# Side-chain replacements in a nanobody against a DUF2622 protein

The target is the DUF2622 domain-containing protein from Devosia chinhatensis.

Target sequence: MHRHTVRIVLYEATMPDYLTLYAEAERLGFTDVIVADDGRLYKMPPGEYDIVSPLNAFAVRELAQMAASATGRNNAVLVTEAGIRTWFNLLPLN

Starting nanobody, numbered sequentially along the chain: QVQLVESGGGLVQAGGTLKLSCAASGSISSFHWMAWYRQAPGKQRELVASITLDGSTYYADSVKGRFTISKDNAENTLYLRMNSLKPEDTAVYYCKARRIRRSLATDYWGQGTQVTVSS

Predicted structure:
Amino acid sequence: MHRHTVRIVLYEATMPDYLTLYAEAERLGFTDVIVADDGRLYKMPPGEYDIVSPLNAFAVRELAQMAASATGRNNAVLVTEAGIRTWFNLLPLN
Amino acid sequence: QVQLVESGGGLVQAGGTLKLSCAASGSISSFHWMAWYRQAPGKQRELVASITLDGSTYYADSVKGRFTISKDNAENTLYLRMNSLKPEDTAVYYCKARRIRRSLATDYWGQGTQVTVSS
């Protein structure tokens, strides 16, 4: 199993476009939540997603491009296979 | 609806070893986080060890180096191997699993298994 952090940027986008992106990303297995080691949940920064799968970074990028393309907007996608992640002041979730 | 059932508890002498199992009625490959908690009489339930979907582990300081958490996705089972047991490890041990969908967490708990460590 691999963990990837994914950044998706939509250019000249409106709120409906971001809602479409979020719905498509979720359908493809992405989440907008990070799970801490102690089980606490935090909201990822806007436009950032988490995915845990057997896929490599190349395949994960293709999935993210599918989600972004569903909006019809010009976009950019960055995929990073995640090692140690740390954060400050992310929104806690229950 | 997923059910979690713990087993493997019992009475053991100090210094002994036990292996706890938590069998899930469904696939554990969908849980983002699984854990063992314990609750001694008169105390609050505390996190003992956890494992994420990608295999990262956490241990409470009181058990680090003595306990090992693991899971088997094919058998849908979470494990806790407890070595060098001490009387203070006496507690009911609970399995917990957490699934996340669209920023919502759903938690599942087992019924618990008793571990008693005699001196």

All structures and binding effects described here are computational predictions, with no experimental measurement behind them.

## Trial 1: Y58L+A105M

The nanobody's Y58, in CDR2, rests against target D37, while A105, in CDR3, only grazes target L41 and N94. According to the prediction, Y58L+A105M binds far worse than the starting design. The variant cannot be placed reliably on the target. Losing the aromatic ring or lengthening residue 105 could each be responsible, and the starting sequence remains the working design.

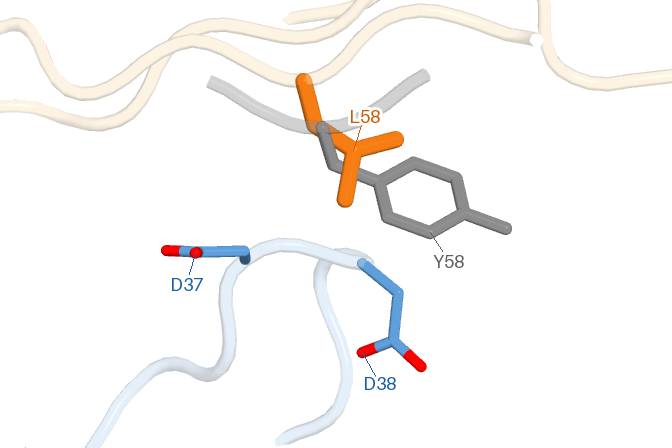
Y58L near target D37 and D38, with the old side chain gray, the new one orange and target residues blue. Dashes in these pictures mark polar contacts in a single prediction; a bond that most other predictions lack is treated as absent in the text.

## Trial 2: W33F+L53S

In CDR1, W33 lies against target V35, D38 and G39 and hydrogen-bonds to the backbone of D37. In CDR2, L53 touches target M1 and V52. W33F+L53S greatly weakens predicted binding, and no dependable complex emerges. Phenylalanine lacks tryptophan's hydrogen-bond donor and serine gives up leucine's nonpolar surface, so either loss may matter.

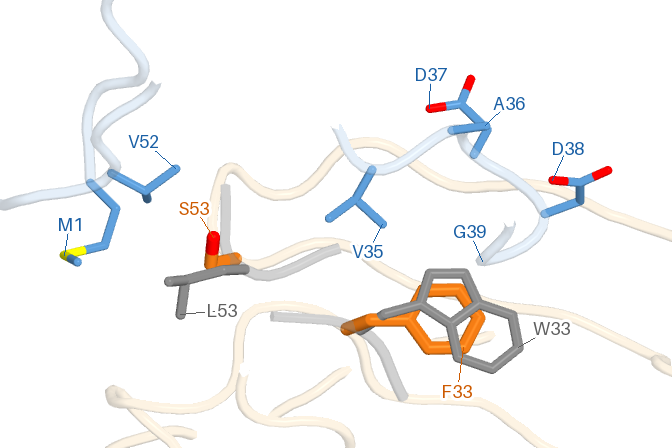
W33F+L53S with target M1, V52 and the stretch from V35 to G39.

## Trial 3: R101S+A105K

Both CDR3 residues make only light contact, R101 with target E26 and A105 with target L41 and N94. Predicted affinity for R101S+A105K is severely compromised. The binding geometry becomes uncertain. Removing a positive charge near the target's glutamate may hurt, as may introducing a long side chain at 105.

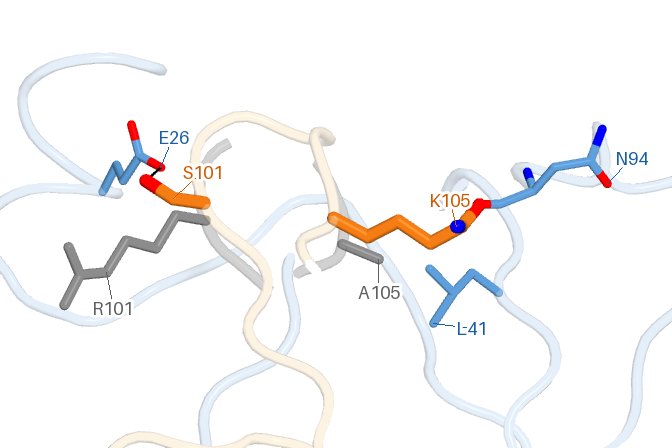
R101S+A105K with target E26, L41 and N94.

## Trial 4: W33G+D54E

The nanobody's W33 sits against the target segment around D37, and D54, in CDR2, forms a salt bridge with target R3. The W33G+D54E mutant is expected to bind far less avidly than the working design. Its contacts cannot be assigned with confidence. Deleting the whole indole ring is the more drastic change, but its cost cannot be separated from that of the longer acid.

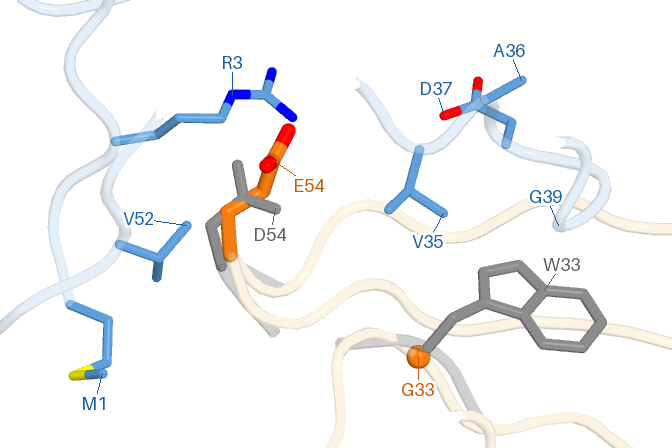
W33G+D54E laid onto the earlier design's pose, near target R3, V35, D37 and V52.

## Trial 5: L53R+R102I

The nanobody's L53 contacts target M1 and V52. In CDR3, R102 leans on target E26 and hydrogen-bonds to it through its own backbone. Set against the working design, L53R+R102I shows inferior predicted binding. No trustworthy arrangement is found. Arginine at 53 might be repelled by target R3, or the branching of isoleucine near the backbone might not suit CDR3.

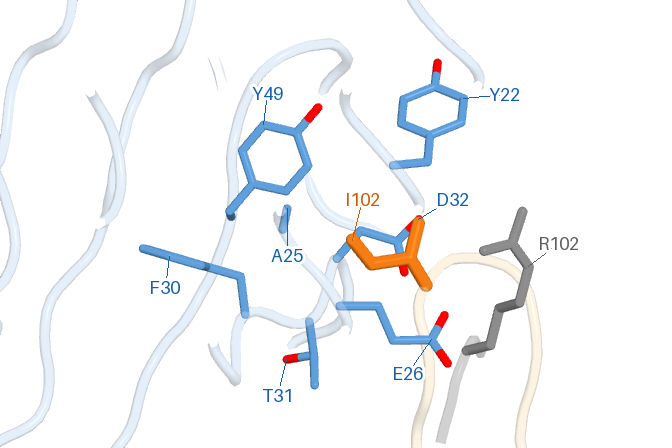
R102I with target Y22, E26, D32 and Y49.

## Trial 6: A105L

Here the nanobody's A105, which brushes target L41 and N94, is replaced alone. The prediction has A105L binding far worse than the working design, with no well-defined placement on the target. A plausible inference is that this position has little room, which also fits the methionine and lysine variants. A light contact need not mean that there is space to fill.

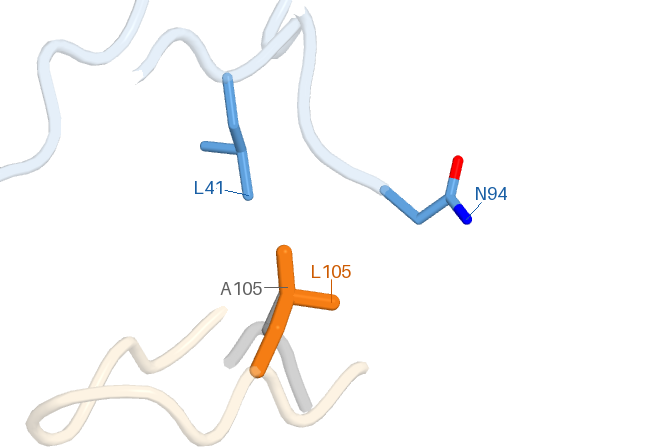
A105L laid onto the earlier design's pose, beside target L41 and N94.

## Trial 7: R102L

The nanobody's R102, whose partner is target E26, becomes leucine. R102L greatly strengthens predicted binding and enters the working design.

L102 settles against target Y22, E26 and D32 and forms a backbone-to-backbone hydrogen bond with D32. Elsewhere, nanobody H32 gains contact with target T31, and nanobody R101 with target E26. The nanobody's S103 trades its earlier hydrogen bond to target D32 for one from its own backbone, while its R98 loses contact with target L41. Leucine probably suits the nonpolar surface by the target's tyrosine, letting the loop lie close enough to pair backbones.

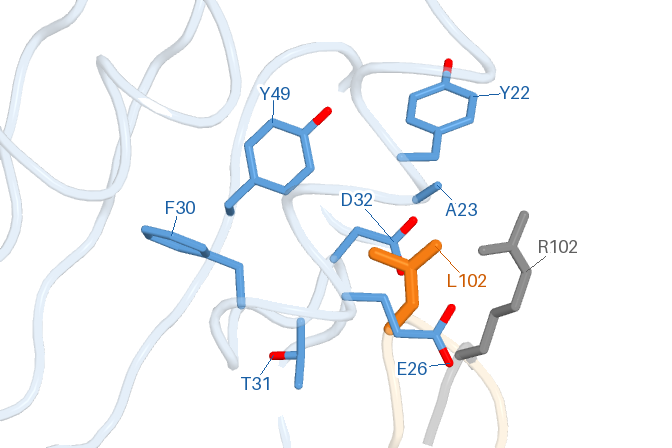
R102L among target Y22, E26, D32 and Y49.

## Trial 8: R101G

The nanobody's R101 now rests on target E26. For R101G, computed affinity is heavily compromised. Glycine merely skims target T31, D32 and V33. Although nanobody L102 gains contacts with target T31 and Y49, it loses the backbone bond to D32. Arginine may help hold the loop in register, whereas glycine lets it shift.

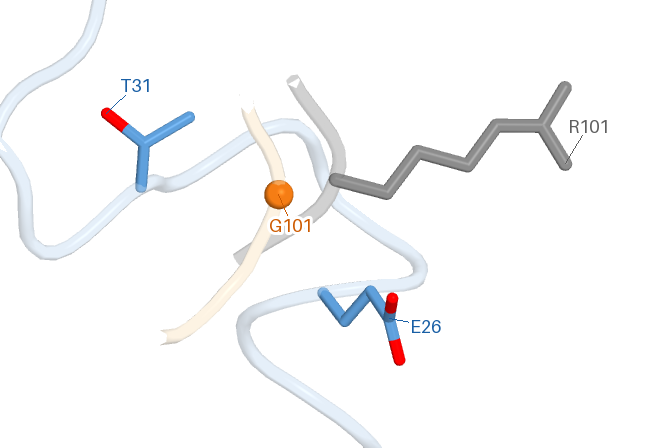
R101G beside target E26 and T31.

## Trial 9: F31L+R98I

In CDR1, F31 has no consistent target contact, while R98, in CDR3, hydrogen-bonds to the backbone of target G39. The F31L+R98I mutant is expected to bind more avidly than the working design, and both replacements are carried forward.

L31 likewise finds no lasting partner, I98 lightly touches target G39 and L41, and nanobody I100 loses contact with target L41. These contacts do not explain the gain, and neither replacement can be credited alone.

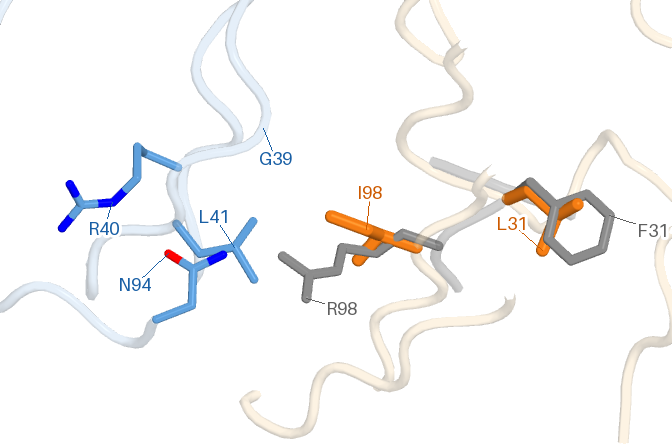
F31L+R98I with target G39, R40, L41 and N94.

## Trial 10: I100N

In CDR3, I100 lies against target T31 and V33. Compared with the working design, I100N is far inferior in predicted binding. The model offers no reliable complex. Asparagine is of broadly similar size but polar, so the likely cost is lost hydrophobic contact and an amide with no good partner.

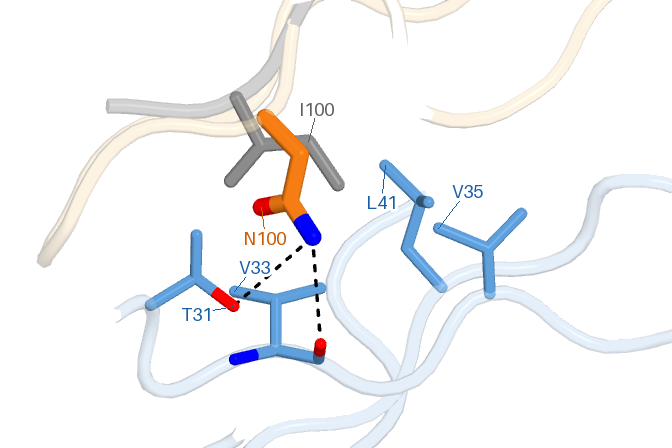
I100N near target T31, V33, V35 and L41.

## Trial 11: I98E+L102R

The nanobody's I98 grazes target G39 and L41, while its L102 contacts target Y22, E26 and D32 and pairs backbones with D32. According to the prediction, I98E+L102R binds far worse than the working design. Its position on the target is unresolved. Restoring arginine undoes the replacement from trial 7 and may account for the loss, leaving the effect of glutamate unknown.

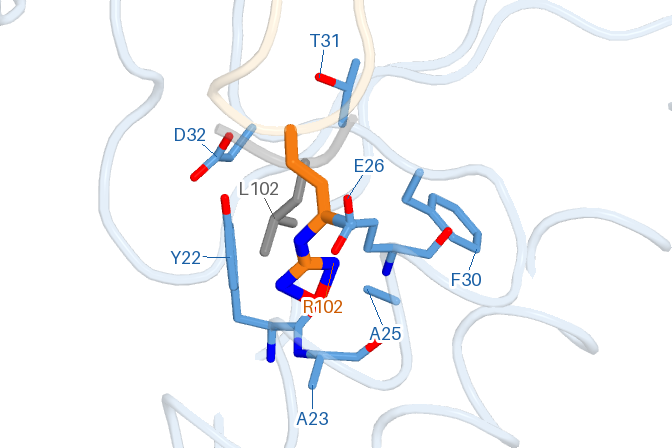
L102R with target Y22, E26 and D32.

## Trial 12: S50V

In CDR2, S50 hydrogen-bonds to the backbone of target D37. S50V sharply weakens modelled binding, leaving no credible bound arrangement. Valine has no hydroxyl and is bulkier, so it probably removes the bond and crowds the target's loop as well.

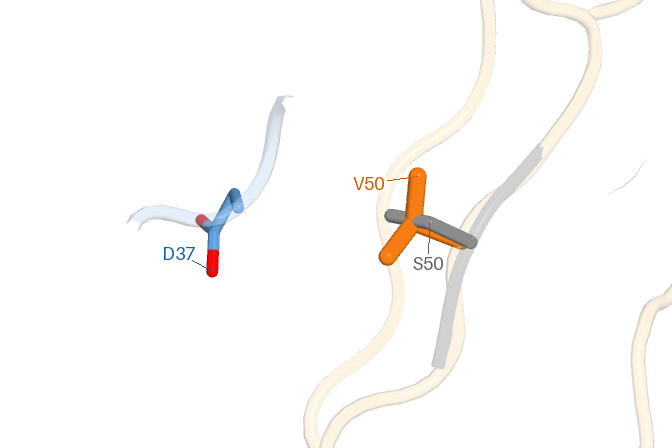
S50V laid onto the earlier design's pose, next to target D37.

## Trial 13: D54E+R101F

Both nanobody residues form salt bridges in the working design, D54 with target R3 and R101 with target E26. Predicted affinity for D54E+R101F is greatly compromised.

E54 keeps its bridge, but F101 makes no stable target contact. Nanobody L102 loses both target Y22 and the backbone bond to D32. The resemblance to R101G suggests a displaced CDR3, although the longer acid may contribute.

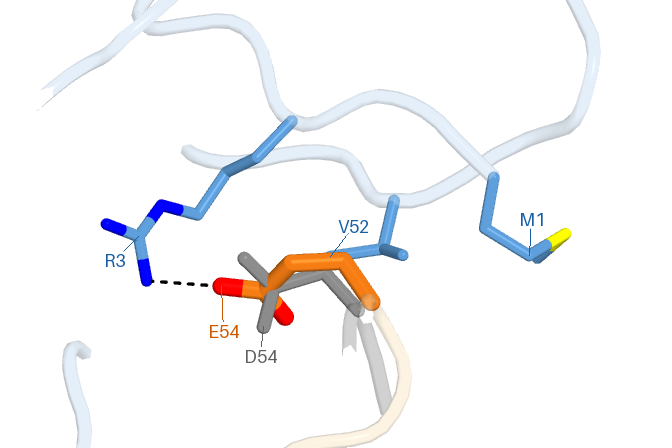
D54E with target M1, R3 and V52.

## Trial 14: L102K

The nanobody's L102, seated against target Y22, E26 and D32, becomes lysine. The L102K mutant is expected to bind much less avidly than the working design.

K102 behaves like the original arginine, touching target E26 and bonding to it through its own backbone. Nanobody R101 also loses its salt bridge. Despite the nearby acids, this site appears to prefer a nonpolar side chain to a positive one.

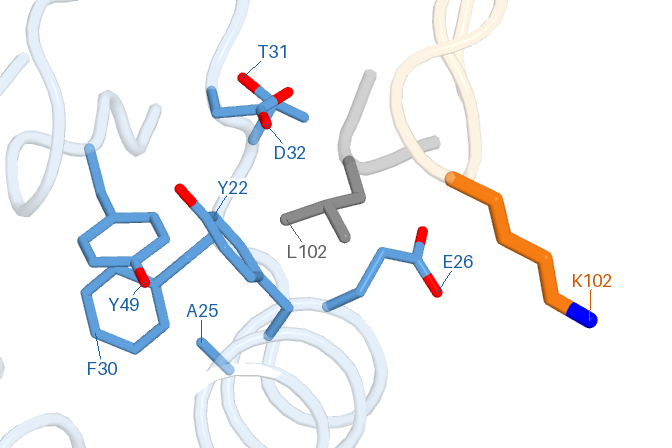
L102K among target Y22, E26, D32 and Y49.

## Trial 15: S50K

The nanobody's S50, bonded to the backbone of target D37, becomes lysine. Set against the working design, S50K is far inferior in computed binding. No clear binding mode results. Target D37 and D38 might seem to invite a positive charge, but this result and S50V together suggest that a small hydrogen-bonding group fits better.

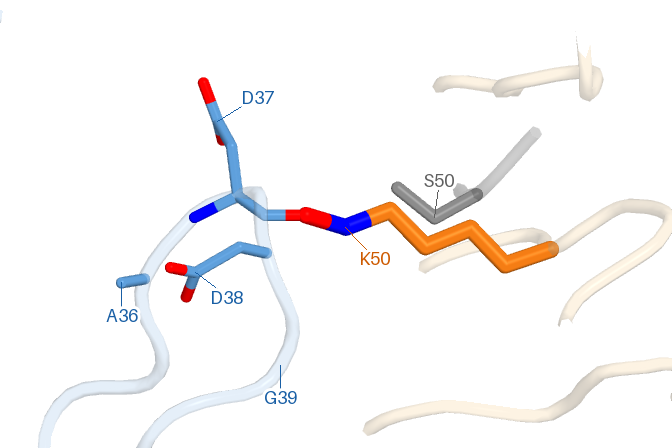
S50K beside target A36, D37, D38 and G39.

## Trial 16: S56T+I100V

In CDR2, S56 brushes target D37, while I100, in CDR3, contacts target T31 and V33. The prediction has S56T+I100V binding far worse than the working design.

Both new residues keep those partners, yet nanobody L102 loses its backbone bond to target D32. The shorter valine may alter how CDR3 sits, though threonine cannot be ruled out. Even conservative replacements can disturb a neighbour.

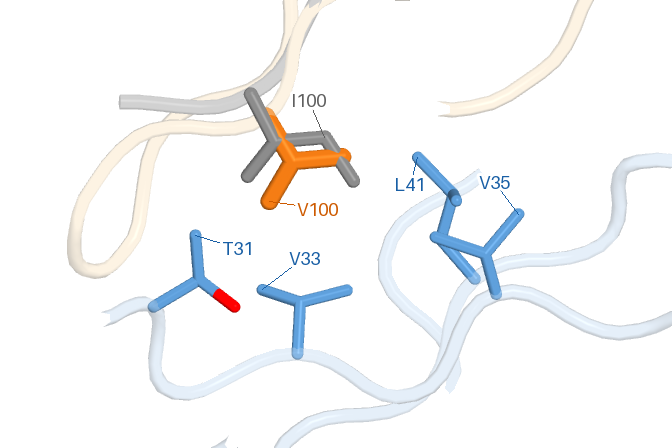
I100V with target T31, V33, V35 and L41.

## Trial 17: W33R

The nanobody's W33 touches target V35, D38 and G39 and bonds to the backbone of D37. W33R strongly weakens predicted binding. Arginine retains only the contact with target G39. As the phenylalanine and glycine variants hinted, the site seems to favor a broad ring that carries its own hydrogen-bond donor.

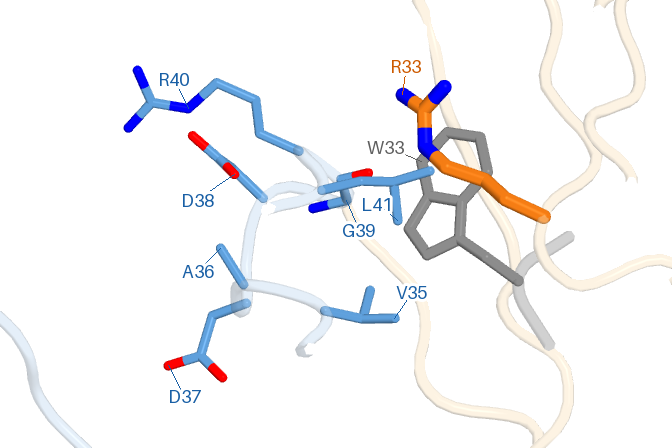
W33R along the target stretch from V35 to L41.

## Trial 18: L102F+A105P

The nanobody's L102 contacts target Y22, E26 and D32, and its A105 just reaches target L41. Predicted affinity for L102F+A105P is compromised.

F102 spreads onto target A25, F30, T31 and Y49 as well, but lacks the backbone bond to D32. P105 rests on target L41, and nanobody S103 gains a hydrogen bond to target K43. The wider contact may not repay the lost backbone pairing, although neither replacement is isolated here.

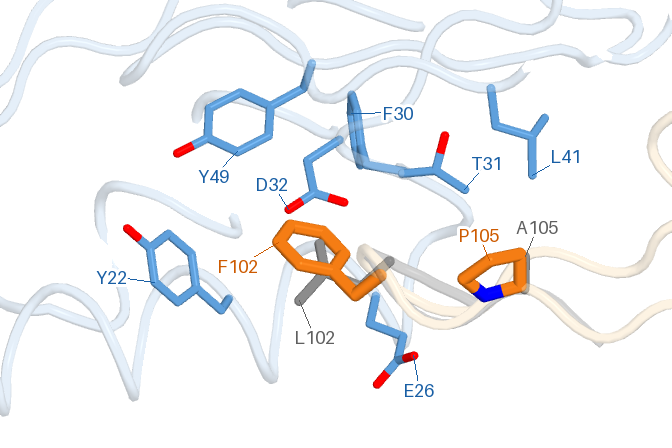
L102F+A105P with target Y22, E26, D32, L41 and Y49.

## Trial 19: L53Q+A105P

The nanobody's L53 lies against target M1 and V52, and its A105 grazes target L41. The L53Q+A105P mutant is expected to bind more avidly than the working design, and both replacements are kept.

Q53 retains only target V52, while P105 makes fuller contact with target L41. Compact proline may fit where longer side chains do not, and may stiffen the loop. Glutamine could also contribute, so the credit belongs to the pair.

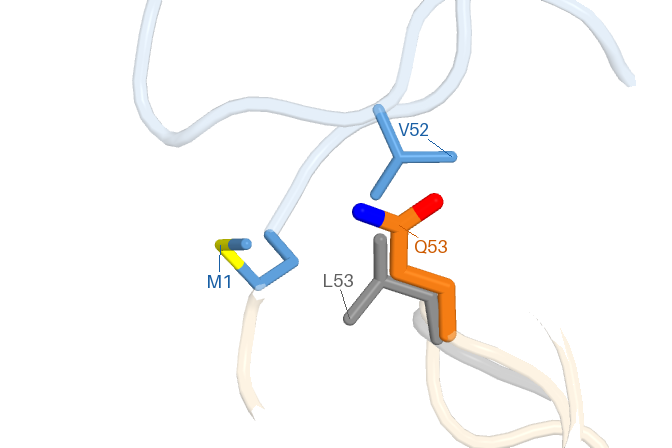
L53Q beside target M1 and V52.

## The resulting design

The best design overall carries F31L+L53Q+R98I+R102L+A105P. It is predicted to bind far better than the starting nanobody, and its interface is modelled with confidence.

Final sequence: QVQLVESGGGLVQAGGTLKLSCAASGSISSLHWMAWYRQAPGKQRELVASITQDGSTYYADSVKGRFTISKDNAENTLYLRMNSLKPEDTAVYYCKAIRIRLSLPTDYWGQGTQVTVSS

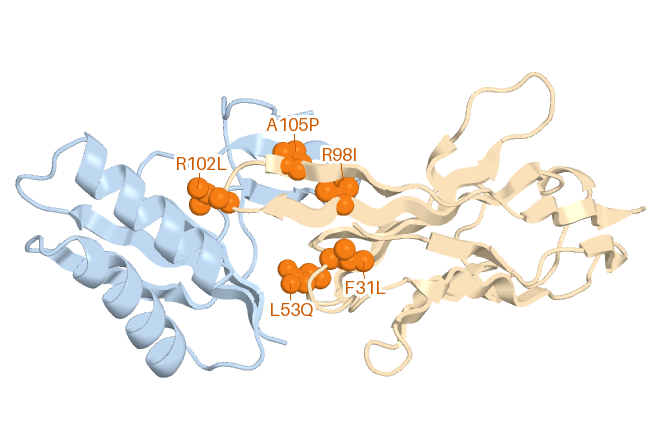
The whole final complex, with the target pale blue, the nanobody pale orange and side chains that differ from the start as orange spheres.

## What this target wants from a binder

Around target D37, the predictions favor hydrogen bonds to the backbone, supplied by a tryptophan at nanobody position 33 and a small serine at 50. Nanobody Y58 and framework L47 add contact with the same loop, while the acidic D54 pairs with target R3.

In CDR3, they favor isoleucine at 100 against target T31 and V33, arginine at 101 facing target E26, and leucine at 102 beside target Y22. That leucine is the one gain traced to a single replacement, and every later variant seen to lose its backbone bond to target D32 has weaker predicted binding. Leucine at 31 with isoleucine at 98, and glutamine at 53 with proline at 105, are supported only as pairs.

The predictions argue against positive side chains at nanobody positions 33, 50 and 102, however acidic the neighbouring target surface looks. They also disfavor extra bulk at 50, a polar amide at 100, removal of the arginine at 101 and long side chains at 105.